The binder covered a surface of translation initiation factor IF-3 from Bacillota where hydrophobic strand residues lie among polar loops, with a helix along one side. This 89-residue minibinder met that surface with its third and fourth helices and the loop between them.

Target sequence: MFTRRFFCGGVIIKELLINEEIRAKDVRLIDAEGNQIGVVPISRALEMANEKKLDLVNISPNANPPVCKILDYGKYRYDSLKKEKESRKNKKL

Starting binder: SLSRRARRLYRRNRPRILALFERYVRAGGGRPLPEPIRELVAALRREGLSPDEIANIFSRTLLGDPRFDFLDEATQNAFANLLDYIAAQ

Folding the sequences together gives this model.
């Protein structure tokens, strides 16, 4: 499963797979600053994310190898949900 | 880590990268990569940037801009297709 769904207030919410949820042997890694590190083993990608106290996030689950970025997923997820709610309100108007 | 030239080209091309990718995502983010994006990659190669430097310019621009939400599947697919294309140049 490359993305997860769950209900929150009657809304289907998507999640990206992060950290140990990522089931690939190798990933194409983008660091926190947006630099391409290249294809690395998942263990090294996780190590680099941990060194920065951030998350390893699969931002392209259908790619082979998956494309992963080091970022603060909690903040990213929160900002994404806020934008989605605002877009839905605008469409109803 | 971008060279001085790559940083200049990053700043100069950021608005066009954003506009072209937004259009691409709205079109579904499928293959083949749209010609205007392919032409921009070729122009950056002609300026002397390596594929890695070009990938860095695109990644920094697209992953740092709030208009692109990577929970969206079209955005995910467009980005992967773009990176694959750049790597082959």
């Amino acid at each position: 499963m490359f993305t997860r769904r769950f209900f929150c207030g009657g809304v289907i919410i998507k999640e990206l797979l992060i950290n140990e949820e990522i089931r690939a042997k190798d990933v194409r890694l983008i660091d926190a600053e947006g630099n391409q590190i290249g294809v690395v083993p998942i263990s090294r990608a996780l190590e680099m994310a941990n060194e920065k106290k951030l998350d390893l996030v699969n931002i392209s689950p259908n790619a082979n190898p998956p494309v992963c970025k080091i970022l603060d997923y909690g903040k990213y997820r929160y900002d994404s949900l806020k934008k989605e709610k605002e877009s839905r309100k605008n469409k109803k108007l | 880590s971008l060279s001085r030239r790559a940083r200049r080209l990053y700043r100069r091309n950021r608005p066009r990268i954003l506009a072209l990718f937004e259009r691409y995502v709205r079109a579904g983010g499928g293959r083949p990569l749209p010609e205007p994006i392919r032409e921009l990659v070729a122009a950056l190669r002609r300026e002397g940037l390596s594929p890695d430097e070009i990938a860095n310019i695109f990644s920094r621009t697209l992953l740092g801009d709030p208009r692109f939400d990577f929970l969206d599947e079209a955005t995910q697919n467009a980005f992967a297709n773009l990176l694959d294309y750049i790597a082959a140049q």

All structures and binding effects described here were computed, not measured. Each design was built on the best design so far and compared with it, and only improvements were carried forward.

## Design 1: L71K and N81H

Binder loop residue Leu71 rested against the target's Glu15 and Leu16, while Asn81 in helix 4 had no steady partner. The pair of changes was computed to be favorable and was kept. Lys71 still touched Leu16, and added a backbone hydrogen bond with target Lys14 and a hydrogen bond to target Ser80, which binder Asp69 released. Lysine's long chain and polar tip plausibly suited this mixed surface, although neither change was tested alone.

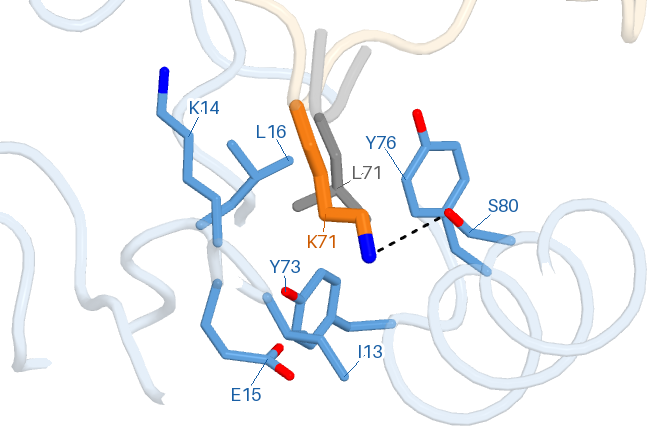
L71K, with the old side chain gray, the new one orange, and target residues including Lys14, Glu15, Leu16 and Ser80 blue. The close-ups each come from a single predicted structure, whose polar contacts are dashed; only those that persist from model to model count as bonds in the text.

## Design 2: A80G

Ala80, in binder helix 4, only grazed the target's Ser60 and Ala63. Glycine was predicted to strengthen binding and joined the best design so far. Its backbone hydrogen-bonded to Ser60, perhaps because losing the methyl group let the helix approach more closely. Elsewhere, binder Lys71 formed a salt bridge with target Glu15 and handed target Ser80 back to binder Asp69.

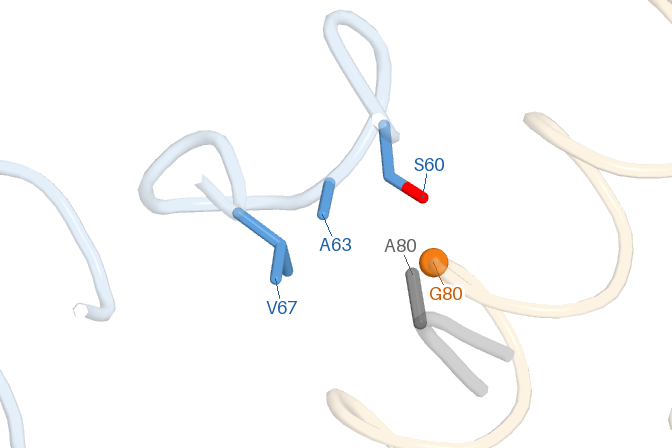
A80G beside target Ser60, Ala63 and Val67.

## Design 3: D84N

Asp84 in binder helix 4, originally paired with target Arg28, now touched target Ala63 and hydrogen-bonded to the backbone of neighboring Asn64. The calculation disfavored its neutral counterpart. Asn84 bonded to Arg28 instead, suggesting that the hold on the target loop was worth more.

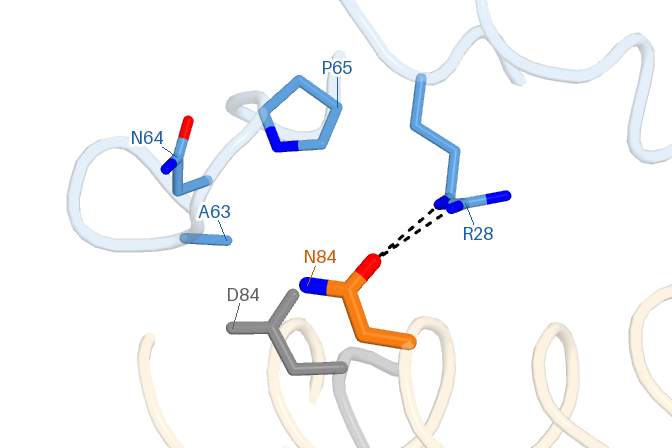
D84N with target Arg28, Ala63 and Asn64.

## Design 4: L63M and D69N

Binder Leu63, in helix 3, nestled against target Ile30, Ile59 and Lys69, and loop residue Asp69 hydrogen-bonded to target Ser80. Together the changes were predicted to destabilize the complex greatly. Met63 lost Ile30, and Asn69 merely brushed the target helix. Either poorer hydrophobic packing or the missing hydrogen bond could have been responsible.

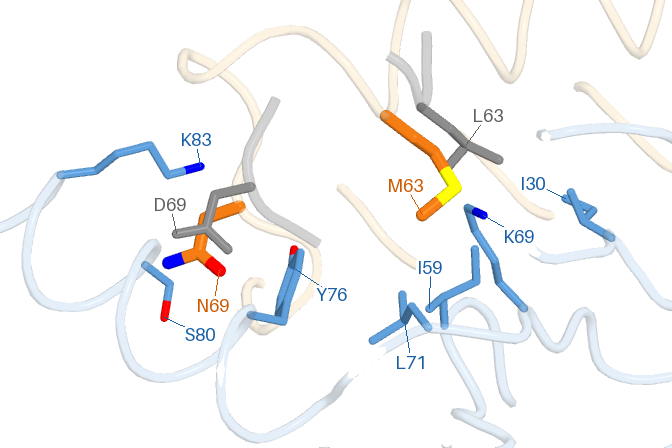
L63M and D69N among target Ile30, Ile59, Lys69 and Ser80.

## Design 5: K71E and G80S

The binder's Lys71 engaged target Lys14, Glu15 and Leu16, while its Gly80 bonded to target Ser60. This design was far inferior by the score. It could not be placed reliably on the target, so its contacts were unknown. Charge reversal near Glu15 and crowding near Ser60 were both possible causes.

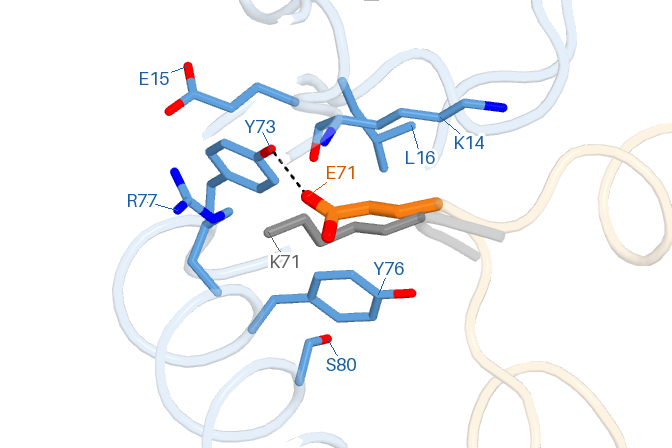
K71E with target Lys14, Glu15 and Leu16.

## Design 6: D69E

From the binder loop, Asp69 reached Ser80 on the target helix. Lengthening it by one carbon was computed to be unfavorable. Glu69 kept that hydrogen bond, added another to target Tyr76 and formed a salt bridge with target Lys83. These gains did not explain the result, though ordering a more flexible side chain may have carried a cost.

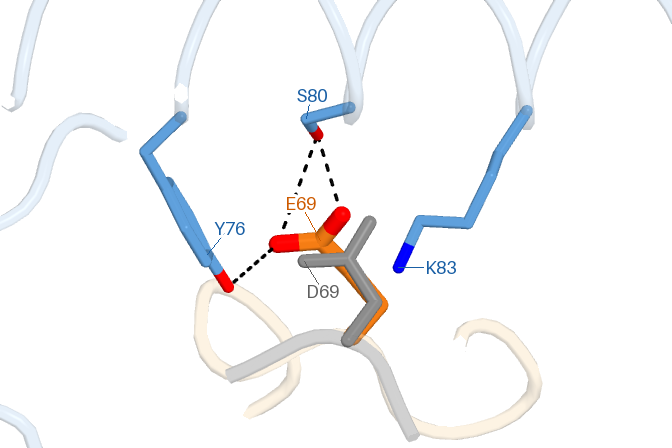
D69E alongside target Tyr76, Ser80 and Lys83.

## Design 7: K71E

This change reversed the charge of binder Lys71, the partner of target Glu15 and the Lys14 backbone. It was predicted to weaken binding sharply. Glu71 lost both interactions and turned to the target helix, hydrogen-bonding to Tyr73 and Ser80 and pairing with Arg77. The new partners apparently could not replace the old, and Glu15 probably repelled the acid.

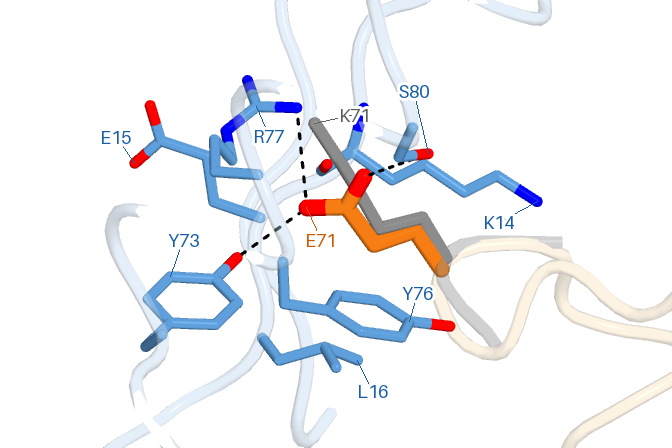
K71E amid target Glu15, Tyr73, Arg77 and Ser80.

## Design 8: K71E and D84N

Binder Lys71 held the target loop around Glu15, and binder Asp84 held the one containing Ala63 and Asn64. The calculation strongly disfavored replacing both. Glu71 paired with target Arg77 in place of Glu15, and Asn84 switched to target Arg28. Each change had been unfavorable alone, so both probably contributed.

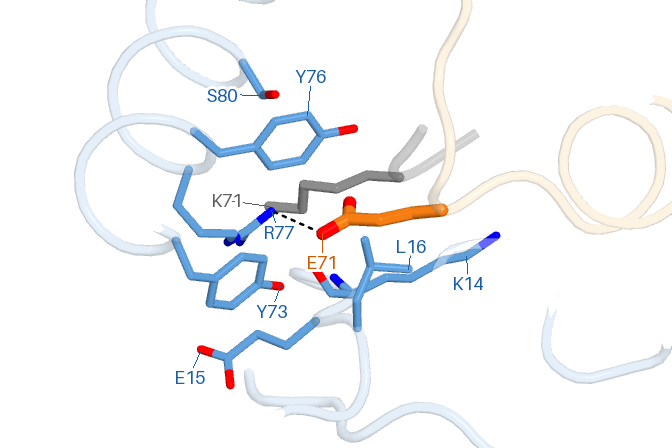
K71E near target Lys14, Glu15, Leu16 and Arg77.

## Design 9: N56K and P66E

Asn56 in binder helix 3 lay against target Gln36 and hydrogen-bonded to its backbone, while Pro66 in the binder loop made a backbone hydrogen bond with target Lys83. The combination was computed to be highly unfavorable. Lys56 scarcely reached Gln36, whereas Glu66 kept its bond and leaned on Lys83. Losing asparagine's hydrogen bond or proline's rigidity might account for the result.

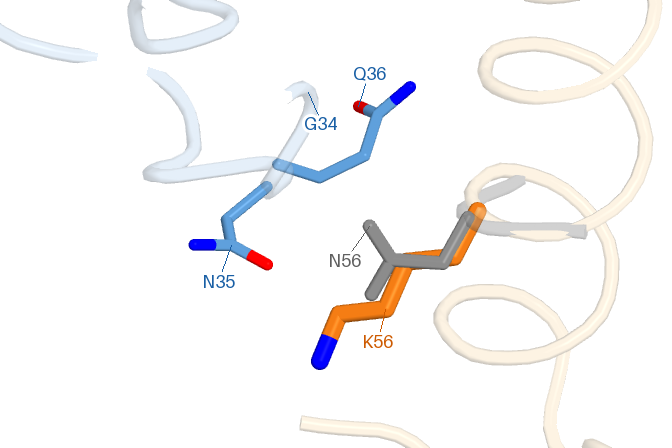
N56K beside target Gly34, Asn35 and Gln36.

## Design 10: R14A

Arg14 in binder helix 1 made no lasting contact with the target. Alanine was about equal by the score and was not kept. It made no contact either, as expected for a position outside the interface.

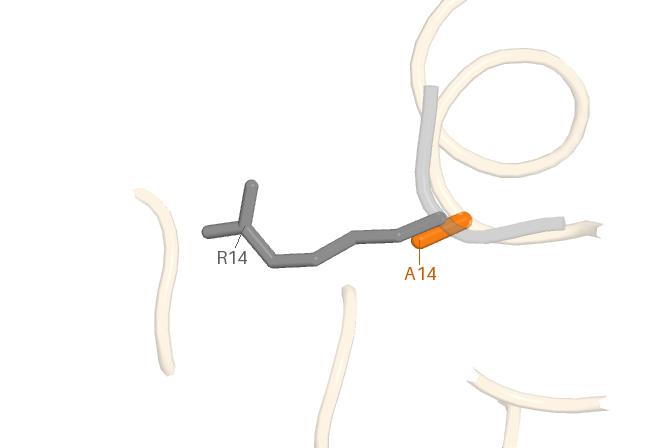
R14A, with no target residue close enough to draw.

## Design 11: T75E

Thr75 in binder helix 4 also lacked a steady target partner. Glutamate here was predicted to destabilize the complex severely. Glu75 found no partner itself, but binder Lys71 lost target Glu15 and Leu16, and binder Phe70 lost its backbone hydrogen bond with target Tyr76. The added charge may have acted indirectly by rearranging the adjacent binder loop.

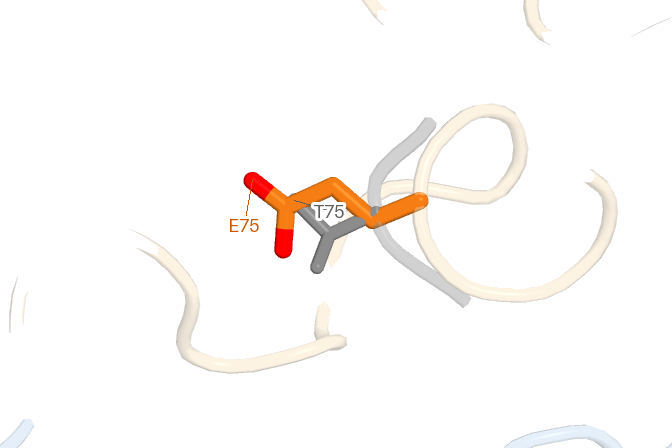
T75E, with no target residue within drawing range.

## Design 12: F79Y

Phe79 in binder helix 4 sat on the target's hydrophobic Ile30, Ile59 and Val67. Adding a hydroxyl made the design far inferior by the score. Tyr79 touched the same residues, so the contacts offered no explanation. One possibility was the cost of burying a polar group without a hydrogen-bond partner.

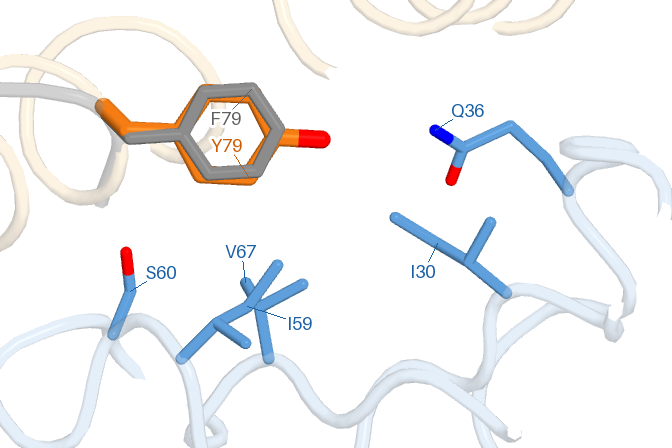
F79Y against target Ile30, Ile59 and Val67.

## Design 13: Q76E and D84N

In binder helix 4, Gln76 lay against target Ile59 and Pro61 and made a backbone hydrogen bond with Ser60 between them, while Asp84 met target Ala63 and Asn64. These changes were heavily disfavored by the calculation, and no dependable bound arrangement emerged. Since D84N alone had cost less, the new charge at position 76 probably added to the damage.

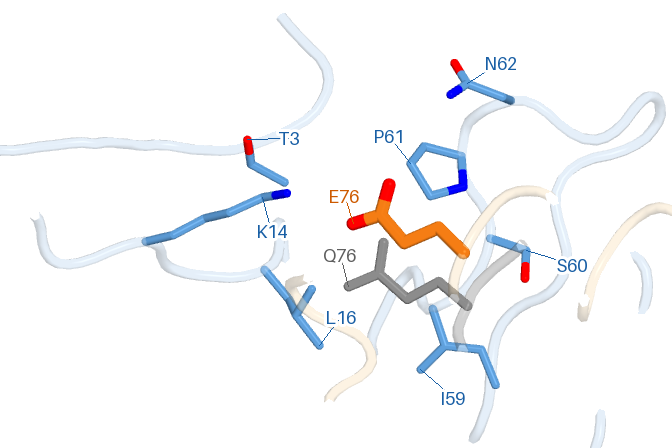
Q76E with target Ile59, Ser60 and Pro61.

## Design 14: T61I

Thr61 belonged to binder helix 3 but did not steadily touch the target. Isoleucine left predicted binding essentially unchanged and was not adopted. It too stayed out of contact, so its extra hydrophobic surface presumably had nothing to cover.

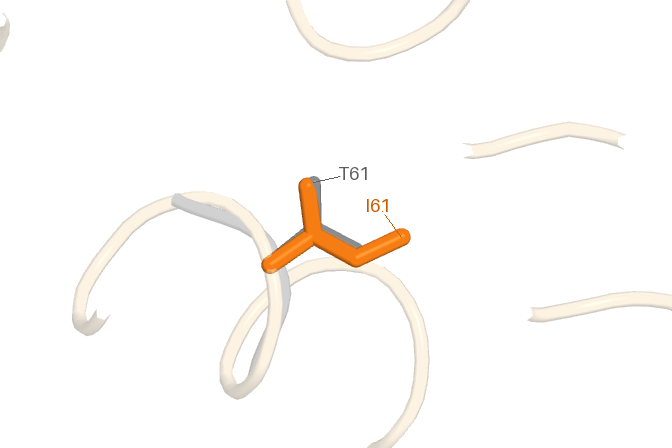
T61I, with no target residue near enough to show.

## Design 15: F70S and L83Q

Binder loop residue Phe70 touched target Ile59 and made a backbone hydrogen bond with target Tyr76. Leu83 in binder helix 4 rested on target Arg28 and Val67. Making both polar was predicted to weaken binding greatly. The binder's placement became uncertain, plausibly through lost hydrophobic packing, though the two effects could not be separated.

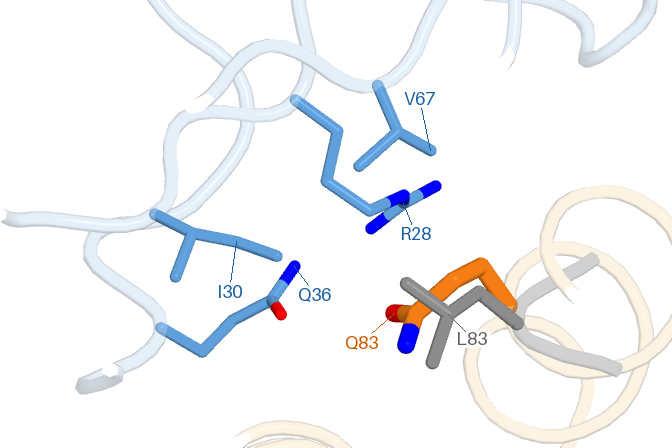
L83Q near target Arg28, Ile30, Gln36 and Val67.

## Design 16: Q76Y

Binder Gln76 lay along the target stretch from Ile59 to Pro61. An aromatic replacement was computed to be very unfavorable. The tyrosine reached target Thr3 and Leu16 but left Ile59, while binder Phe79 lost target Val67 and binder Leu83 lost target Arg28. The bulky ring may have shifted helix 4 on the strands.

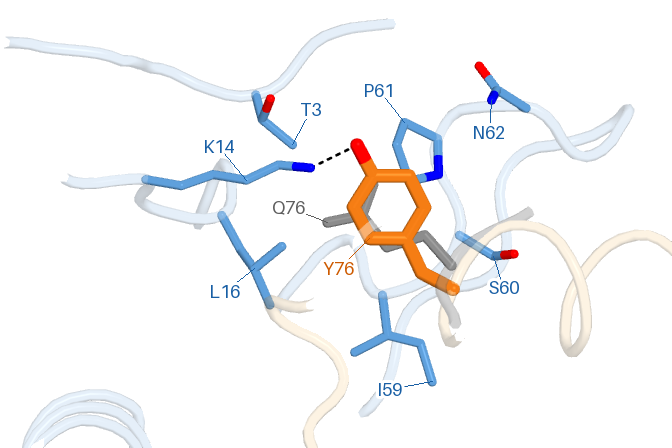
Q76Y among target Thr3, Leu16, Ile59 and Pro61.

## Design 17: L83F

Binder Leu83 fitted against target Arg28 and Val67. Phenylalanine was predicted to destabilize the complex substantially. It gave up both partners and touched target Gln36 instead, suggesting that size and shape mattered here as well as hydrophobicity.

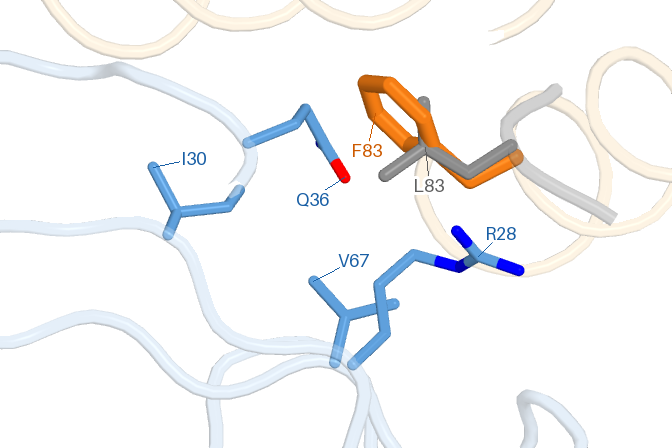
L83F with target Arg28, Gln36 and Val67.

## What the predictions favored

Design 2, carrying L71K, N81H and A80G, was the best overall. It was far superior to the start by the score, and its interface was predicted with confidence.

Final binder: SLSRRARRLYRRNRPRILALFERYVRAGGGRPLPEPIRELVAALRREGLSPDEIANIFSRTLLGDPRFDFKDEATQNAFGHLLDYIAAQ

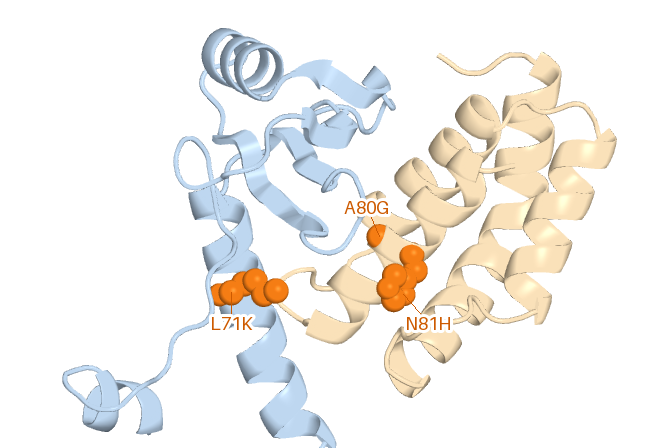
The final complex, with the target pale blue, the binder pale orange and the changed side chains as orange spheres.

The predictions favored a hydrophobic center, with binder Leu63, Phe70, Phe79 and Leu83 covering target Ile30, Ile59 and Val67. In helix 4, they preferred glutamine at 76, tiny glycine at 80 and aspartate at 84 along the target loop from Ser60 to Asn64. Around the rim, the best design placed positive Lys71 by target Glu15, short Asp69 by target Ser80 and hydrogen-bonding Asn56 by target Gln36. Support for binder positions 56, 63 and 70 came only from paired changes.

The calculations argued against glutamate at binder positions 69, 71 and 75, a hydroxyl on the ring at 79, and aromatic bulk at 76 or 83. Gaining new contacts was no guarantee of better predicted binding.